# Mutating a nanobody against a Tatumella Nudix hydrolase domain-containing protein

A valine on a β-strand of the target, a Nudix hydrolase domain-containing protein from Tatumella, offers its backbone for hydrogen bonding. The starting nanobody lays its third binding loop, CDR3, along this strand. All structures and outcomes here are computed rather than measured, and real binding may differ.

Target sequence: MNIEQFRQRFLLQLPQAKPVGKASDRQAAVLLPVIDRPEPTLLLTLRSAHLRNHPGQVAFPGGKQDFSDRSLKETALRETHEELGLTGDKIEVIGQLPTVSSQTGFRVTPFVAILPADLPVRVEAAEVAMVFEVPLLPLLDSRHFSPLIVTRNGKSRQVWVSDYPHQFIWGMTAGIIRDLGKQLLGI

Starting nanobody: EVQLVESGGGLVQAGDSLRLSCTASGRISSSYTIAWFRQAPGKEREFVSVIILELDRTDYADSVRGRFSISADSAKNTVYLQMNSLKPEDTAVYYCAVARFILTYGYSNPSTYQHWGQGTQVTVSS

Structure prediction before any mutation:
Amino acid sequence: MNIEQFRQRFLLQLPQAKPVGKASDRQAAVLLPVIDRPEPTLLLTLRSAHLRNHPGQVAFPGGKQDFSDRSLKETALRETHEELGLTGDKIEVIGQLPTVSSQTGFRVTPFVAILPADLPVRVEAAEVAMVFEVPLLPLLDSRHFSPLIVTRNGKSRQVWVSDYPHQFIWGMTAGIIRDLGKQLLGI
Amino acid sequence: EVQLVESGGGLVQAGDSLRLSCTASGRISSSYTIAWFRQAPGKEREFVSVIILELDRTDYADSVRGRFSISADSAKNTVYLQMNSLKPEDTAVYYCAVARFILTYGYSNPSTYQHWGQGTQVTVSS
Repeated sequence: MNIEQFRQRFLLQLPQAKPVGKASDRQAAVLLPVIDRPEPTLLLTLRSAHLRNHPGQVAFPGGKQDFSDRSLKETALRETHEELGLTGDKIEVIGQLPTVSSQTGFRVTPFVAILPADLPVRVEAAEVAMVFEVPLLPLLDSRHFSPLIVTRNGKSRQVWVSDYPHQFIWGMTAGIIRDLGKQLLGI
Repeated sequence: EVQLVESGGGLVQAGDSLRLSCTASGRISSSYTIAWFRQAPGKEREFVSVIILELDRTDYADSVRGRFSISADSAKNTVYLQMNSLKPEDTAVYYCAVARFILTYGYSNPSTYQHWGQGTQVTVSS
């Protein structure tokens, strides 16, 4: 699947309507950067071990909405620029995936974007330990995902874990990757 | 599983050149990141050089920049480290390492690599 086939397959489905919910002051956004290579890749980060939340986890760039953001799309682009130095004028946001809830009570909106292969990365080392790209199509294979029951503070919930070789991806990030796979495959 | 075999180590004099080879058991993919690390007795593994095939990018530790050169021969599934103007400080076991993804940042950290060779000894006499 090349980048043009990816774009066409992603856009094949109508955007899903967001649930009309209560006003929330806990909104966040992430960017799913698909890199335009002969075989498209997904760009991921490893969070710094020194971060207060989710240290050392594989994540998409992103963060909390702040008062300066005019939309959640702007939140995703601003956080991506802060973390990775990627400028929004080269980022083609093609749509979004369904909003997901984090364990910390945030509503997270994932935006899907296409980026040129030669876009330079300038890392905020206080926040990001590693930046890497994984081949997209193998990563979306549902056979790599397993459910895991996690119990915290006496409450249990299911999270997803990817067993994609040599890269451990779990929780909300794995769930969002599964949602991308559903969008592309129409199931 | 990628298996890596280093070769080309030995004893040389200061100022000499040496070429190390790292041969993979399977095809080296353009999506791999391949690096050389070294470990002197009693020290931590340290970054030497990296090649990122998809990006046609190389990088080097400051201590070896201008003296060492990394290259790849895809037909032979082999990555080379050409070491020129060797110094006694270059004495170490040299390790080849592979990550099976493109490392845009963080490639100098040994923990980012999943596959390692057994190493080859380089000894530089003064």

Residues are numbered sequentially along each chain, without an antibody numbering scheme. Each variant is built on and compared with the parent, the best design so far.

## p.Arg100His

The CDR3 mutation p.Arg100His ranks better than the starting design. Both the old arginine and the new histidine rest against target His166, so the contacts alone do not explain the gain. A compact, mostly neutral ring may suit this spot better than a long, charged chain. The variant becomes the parent.

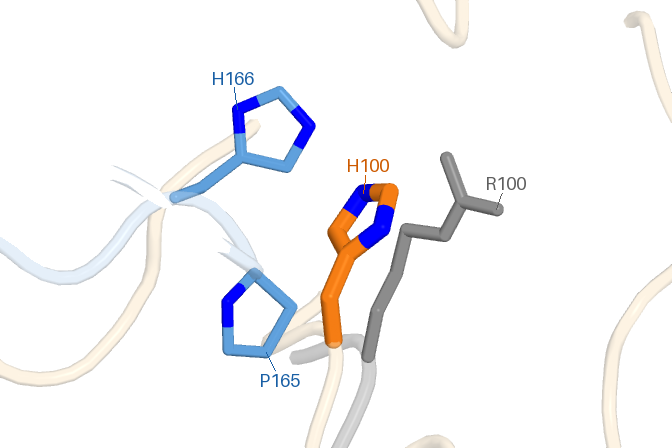
p.Arg100His near target Pro165 and His166, with the old side chain gray, the new one orange and target residues blue. Only one of the repeated predictions is pictured each time, with dashes for its possible hydrogen bonds; the text goes by what most predictions agree on, which may be fewer bonds.

## p.Ser31Asp

In CDR1, p.Ser31Asp is predicted to be strongly deleterious. The parent's serine lies against target Pro135, whereas the variant cannot be placed reliably on the target. Aspartate may be costly here because a nonpolar proline ring cannot replace the water around a carboxylate. Ser31 stays.

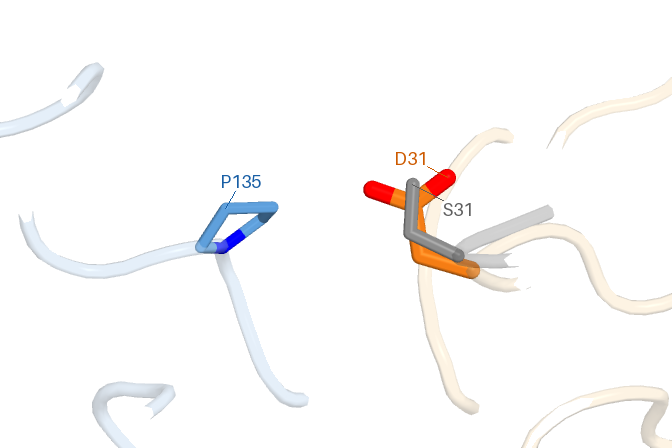
p.Ser31Asp beside target Pro135.

## p.Ser31Thr, p.Thr104Tyr, p.Tyr105Ile and p.Gln114Tyr

Together, these four mutations outperform the parent in silico and are carried forward. Binder Tyr104 keeps threonine's backbone-to-backbone hydrogen bond with target Val131. It also packs against target Leu43, Val121, Val131 and Glu133 and hydrogen-bonds to Arg37 and Glu133. A ring tipped with a hydroxyl plausibly suits this nonpolar patch with a charged rim.

Binder Ile105 preserves the backbone bond to target Val131 while trading contact with Ala129 for Met130. Thr31 only grazes target Pro135, and Tyr114 meets target His166 as glutamine did. Elsewhere, binder Glu54 gains a salt bridge to target Arg37, Phe101 reaches target Val134 and Pro165, and His100 leaves target His166. Position 104 changes most visibly, but the gain belongs to the whole set.

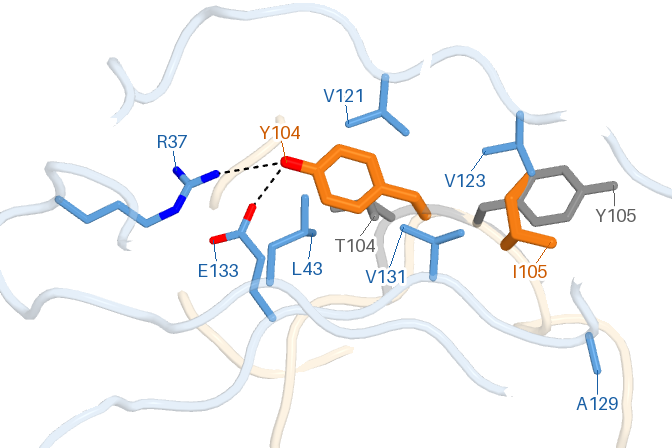
p.Thr104Tyr and p.Tyr105Ile among target Arg37, Leu43, Val121, Val123, Val131 and Glu133.

## p.Ile102Val

With p.Ile102Val, the nanobody is expected to be a weaker binder. Valine retains the backbone hydrogen bond and packing with target Glu133 but no longer touches Arg37, and binder Phe101 loses contact with target Gln167. Isoleucine's extra carbon probably supplies the reach needed to lean on the arginine. The parent keeps Ile102.

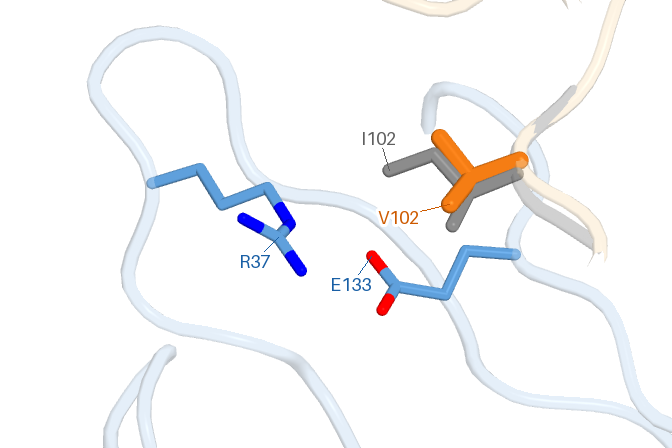
p.Ile102Val with target Arg37 and Glu133.

## p.Leu55Phe, p.Ile102Ser, p.Leu103His and p.Gly106Leu

This combination ranks far worse and is discarded. In the parent, Ile102 sits against target Arg37 and Glu133, and Leu103 against target Met130. Binder Leu55 just brushes target Arg37, as Gly106 does target Ala129 and Met130. The variant has no dependable modelled position, so added polarity at 102 and 103 and added bulk at 55 and 106 are both possible causes.

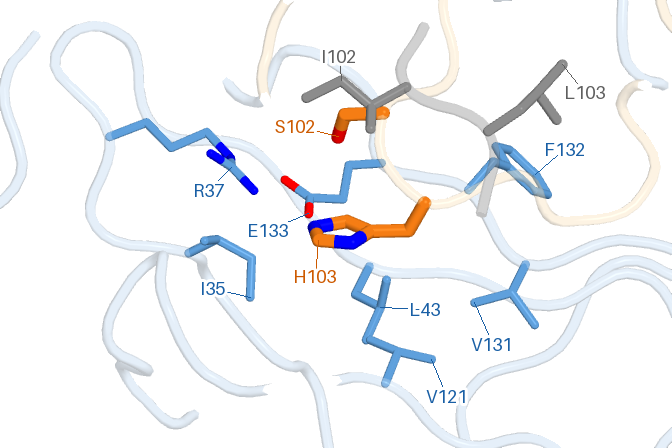
p.Ile102Ser and p.Leu103His laid onto the parent's pose, near target Arg37, Val131, Phe132 and Glu133.

## p.Ile102Ala, p.Leu103Phe and p.Tyr104Asn

These three mutations are heavily disfavored by the calculation, and the parent stands. No convincing complex emerges. Alanine would shorten the side chain that reached target Arg37, and asparagine could hardly cover target Leu43 and Val121 as tyrosine did. The effect of phenylalanine near target Met130 cannot be separated from these likely losses.

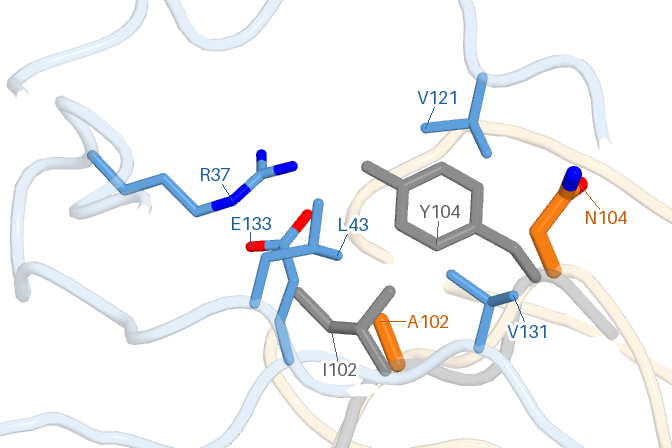
p.Ile102Ala and p.Tyr104Asn overlaid on the parent's pose, with target Arg37, Leu43, Val121 and Glu133.

## p.Ile102Asn, p.Leu103Pro and p.Tyr104Val

This set underperforms badly in silico and is dropped. Its placement is uncertain, but the parent suggests a reason: binder residues 102, 104 and 105 pair their backbones with target Glu133 and Val131. Proline could distort that stretch, while asparagine and valine would give up nonpolar surface on either side of it.

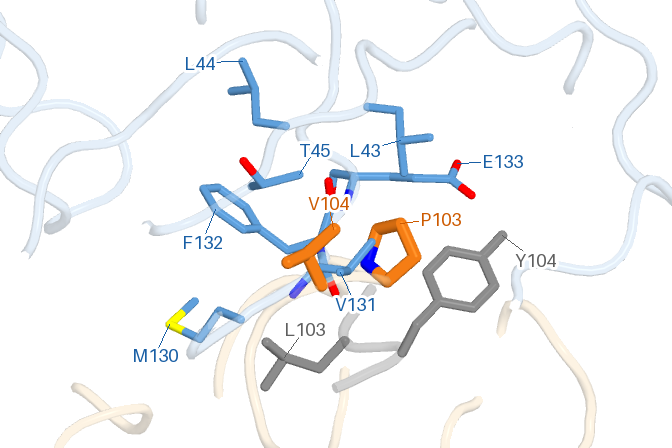
p.Leu103Pro and p.Tyr104Val laid onto the parent's pose, alongside target Leu43 and Met130 through Glu133.

## p.Ile105Leu

Exchanging one isomer for another, p.Ile105Leu ranks worse. Leucine keeps the packing with target Val123, Met130 and Val131 and the backbone bond to Val131, and it even adds Val128 and Ala129. The contacts therefore do not explain the decline. Isoleucine branches next to the backbone and may better support an extended strand. Ile105 is retained.

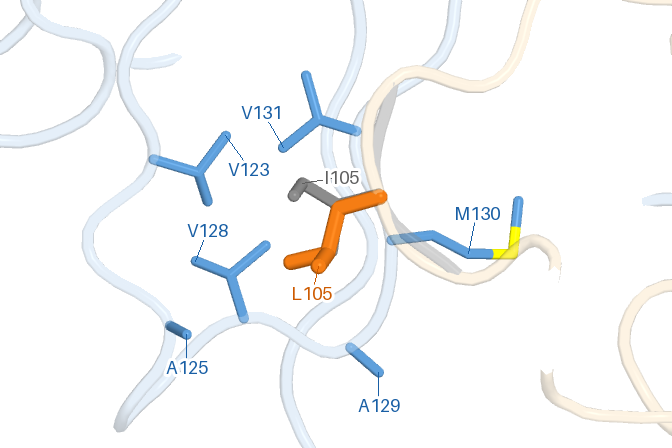
p.Ile105Leu among target Val123, Val128, Ala129, Met130 and Val131.

## p.Glu54Asp and p.Tyr104Phe

The pair p.Glu54Asp and p.Tyr104Phe is predicted to be highly deleterious, leaving the parent unchanged. The variant finds no reliable binding mode. Phenylalanine lacks the hydroxyl with which tyrosine can hydrogen-bond to target Arg37 and Glu133, and the shorter aspartate may miss glutamate's salt bridge to Arg37. Either change could upset this polar cluster, conservative as each looks.

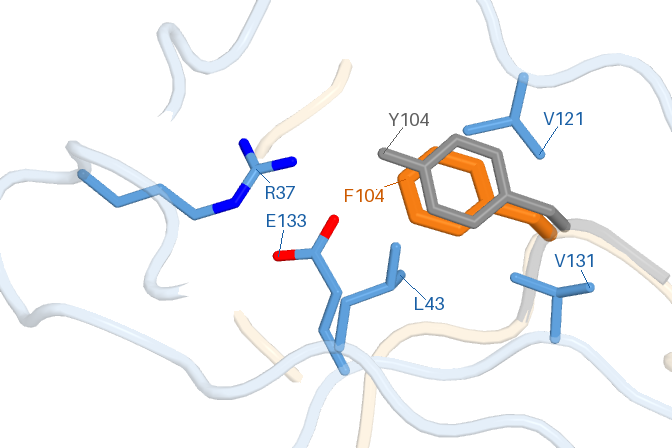
p.Tyr104Phe with target Arg37, Leu43, Val121, Val131 and Glu133.

## p.Ile102Gly, p.Leu103Tyr, p.Tyr104Arg and p.Tyr114Trp

The variant carrying these mutations is expected to be a much weaker binder and is set aside. Its geometry is too uncertain to read. Glycine removes the side chain that met target Arg37, and arginine at 104 would bring a like charge near that same residue. The larger rings facing target Met130 and His166 cannot be judged separately.

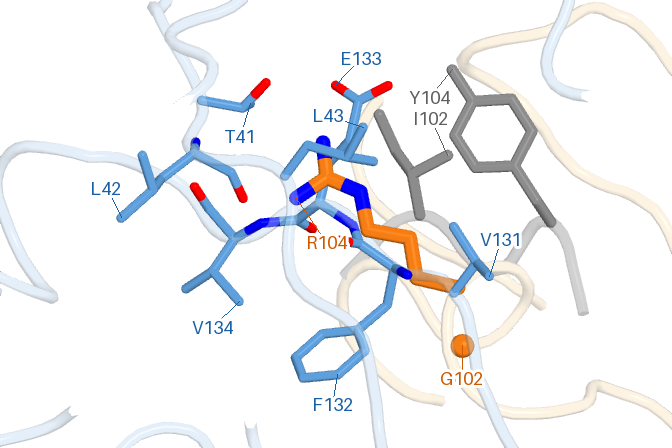
p.Ile102Gly and p.Tyr104Arg overlaid on the parent's pose, near target Thr41, Leu43, Val131 and Glu133.

## p.Ile52Asn, p.Phe101Arg and p.Tyr114Asp

This trio is disfavored by the calculation, and the nanobody sits differently on the target. The parent's Phe101 lies against target Met130, Phe132, Val134, Pro165 and Gln167. Arg101 instead contacts target Val121 and Val131 and forms a salt bridge with Glu133, close to the positive Arg37. Binder residue 114 moves from target His166 to a hydrogen bond with the Val121 backbone, while residue 52 has no lasting contact in either design.

A charged side chain may be a poor match for phenylalanine's largely nonpolar patch, though no mutation is isolated here. The parent is kept.

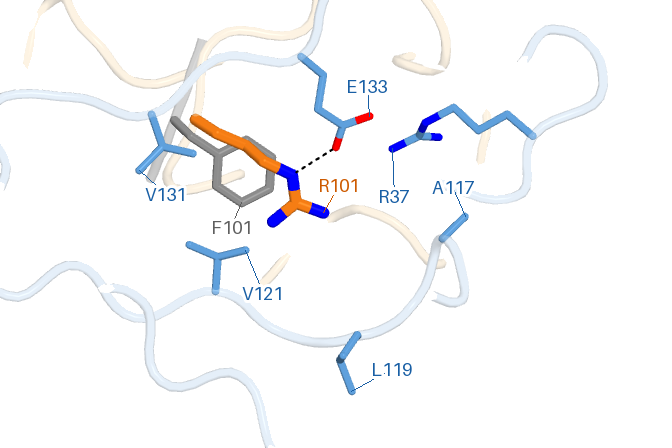
p.Phe101Arg with the parent laid onto the variant's pose, near target Arg37, Val121, Val131 and Glu133.

## p.Glu54Gly and p.Phe101Ile

Combining p.Glu54Gly with p.Phe101Ile is predicted to be beneficial, and both enter the parent. In CDR2, Gly54 replaces the salt bridge to target Arg37 with a backbone hydrogen bond. Ile101 holds on to target Phe132, Val134 and Pro165, adds Glu133 and releases Met130 and Gln167. Binder Leu103 also loses its packing with target Met130, and Tyr104 its hydrogen bond to target Arg37.

Those lost contacts appear dispensable in this setting. Isoleucine may fit the strand well while keeping the patch nonpolar, but its share of the gain is unknown.

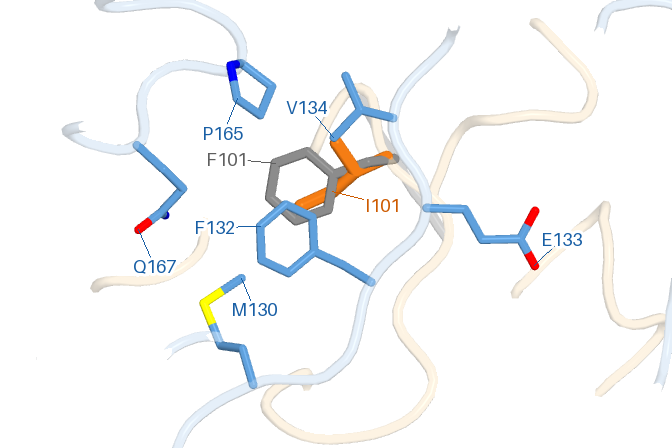
p.Phe101Ile among target Met130, Phe132, Glu133, Val134, Pro165 and Gln167.

## p.Ile102Phe, p.Leu103Thr, p.Tyr104Glu and p.Tyr114Gln

With these four mutations the design ranks far below the parent and is not kept. No trustworthy arrangement is found. Glutamate at 104 would put a negative charge beside target Glu133, to which tyrosine was hydrogen-bonded, and phenylalanine at 102 might crowd target Arg37. The other mutations alter Leu103, now only skimming the target strand, and Tyr114, which rests on target His166.

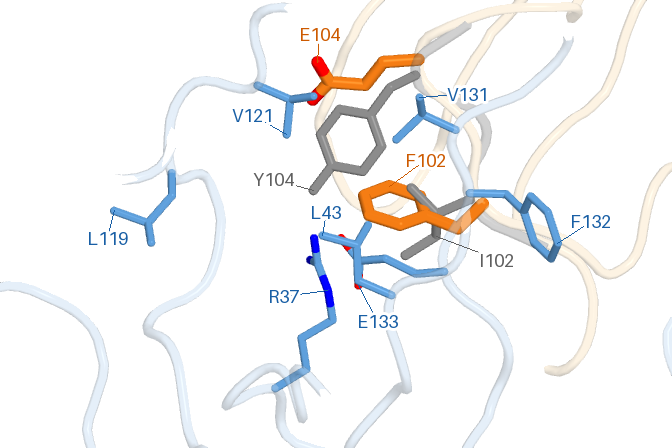
p.Ile102Phe and p.Tyr104Glu laid onto the parent's pose, with target Arg37, Leu43, Val121 and Glu133.

## p.Ser111Glu

On its own, p.Ser111Glu is predicted to be neutral. Neither serine nor glutamate makes a persistent contact with the target, so the added charge probably stays in water. The parent remains as it was.

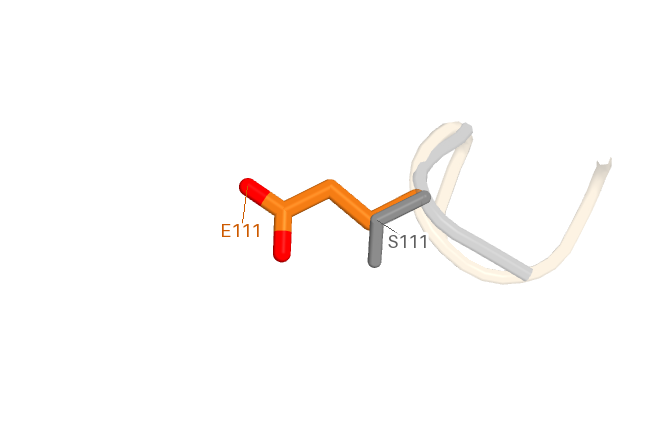
p.Ser111Glu, with no target residue near enough to be drawn.

## p.Ile102Ser and p.Tyr114Asp

Paired, p.Ile102Ser and p.Tyr114Asp underperform by a wide margin in silico and are rejected. The model cannot settle on a complex. Serine would likely forfeit isoleucine's packing against target Arg37 and Glu133, in line with the earlier cost of valine. Aspartate also removes the ring beside target His166, so the cause is not isolated.

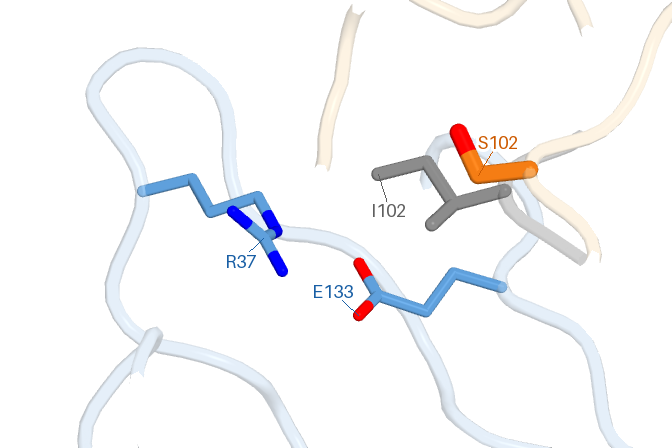
p.Ile102Ser beside target Arg37 and Glu133.

## p.Ser108Lys, p.Ser111Glu and p.Tyr114Asp

These three mutations are favored by the calculation and give the new parent. Asp114 lies against target His166 as tyrosine did. Binder Glu111 gains a backbone hydrogen bond to target His166, and the unchanged Thr112 gains one to target Gln167. Lys108 has no regular partner on the target.

Because p.Ser111Glu alone was neutral, the gain seems to need at least one of its companions, perhaps through a shift in this end of CDR3. Asp114 is tolerated here, which points to Ser102 as the likelier problem in the preceding variant.

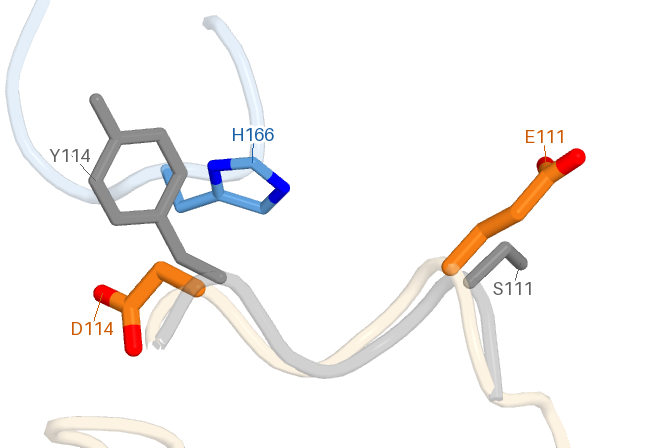
p.Ser111Glu and p.Tyr114Asp near target His166.

## p.Tyr104Leu

The single mutation p.Tyr104Leu ranks far worse. Leucine keeps the backbone bond to target Val131 and still touches Val131 and Glu133, but it loses Leu43, Val121 and the hydrogen bond to Glu133. The backbone bonds from binder Gly54, Glu111 and Thr112 to the target also disappear. Tyrosine thus seems to steady the wider interface in a way that a shorter, purely nonpolar side chain cannot. Tyr104 stays.

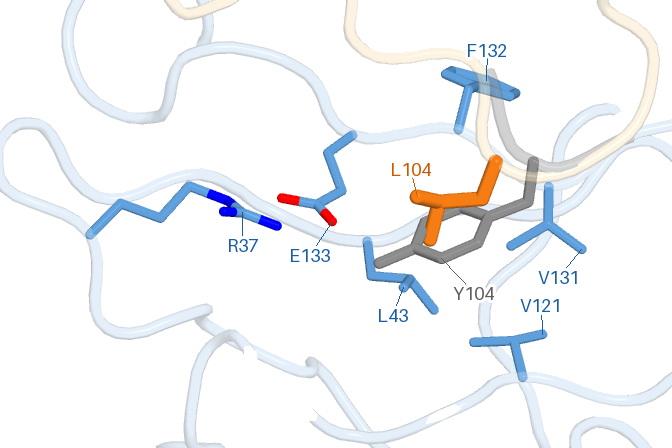
p.Tyr104Leu among target Arg37, Leu43, Val121, Val131 and Glu133.

## The resulting design

The best design overall is the parent formed by adding p.Ser108Lys, p.Ser111Glu and p.Tyr114Asp. It also carries Thr31, Gly54, His100, Ile101, Tyr104 and Ile105 from earlier variants. It ranks far better than the starting nanobody, and its interface is predicted with confidence.

Final nanobody: EVQLVESGGGLVQAGDSLRLSCTASGRISSTYTIAWFRQAPGKEREFVSVIILGLDRTDYADSVRGRFSISADSAKNTVYLQMNSLKPEDTAVYYCAVAHIILYIGYKNPETYDHWGQGTQVTVSS

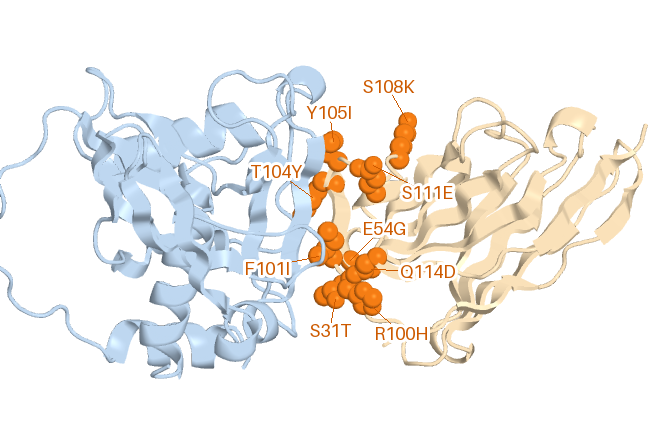
The whole final complex, with the target pale blue, the binder pale orange and side chains that differ from the start as orange spheres.

## What this target wants from a binder

The predictions favor an extended CDR3 whose backbone at 102, 104 and 105 pairs with target Glu133 and Val131. Single mutations support tyrosine at 104, reaching target Leu43 and Val121 and hydrogen-bonding to Glu133. They also support isoleucine at 102, against target Arg37, and at 105, against target Val123 and Met130.

Evidence from combined mutations is less specific. It favors a nonpolar residue at 101 over target Phe132, Val134 and Pro165, and backbone hydrogen bonds from binder 54, 111 and 112 to target Arg37, His166 and Gln167, respectively. Position 114 accepts quite different side chains beside target His166.

The calculations disfavor aspartate in place of a small, neutral residue at 31, and even the close substitutes valine at 102 and leucine at 105. Arginine at 101 and proline at 103 are suspect, though seen only in combinations. Above all, they argue against replacing Tyr104, since every variant that does so ranks far worse.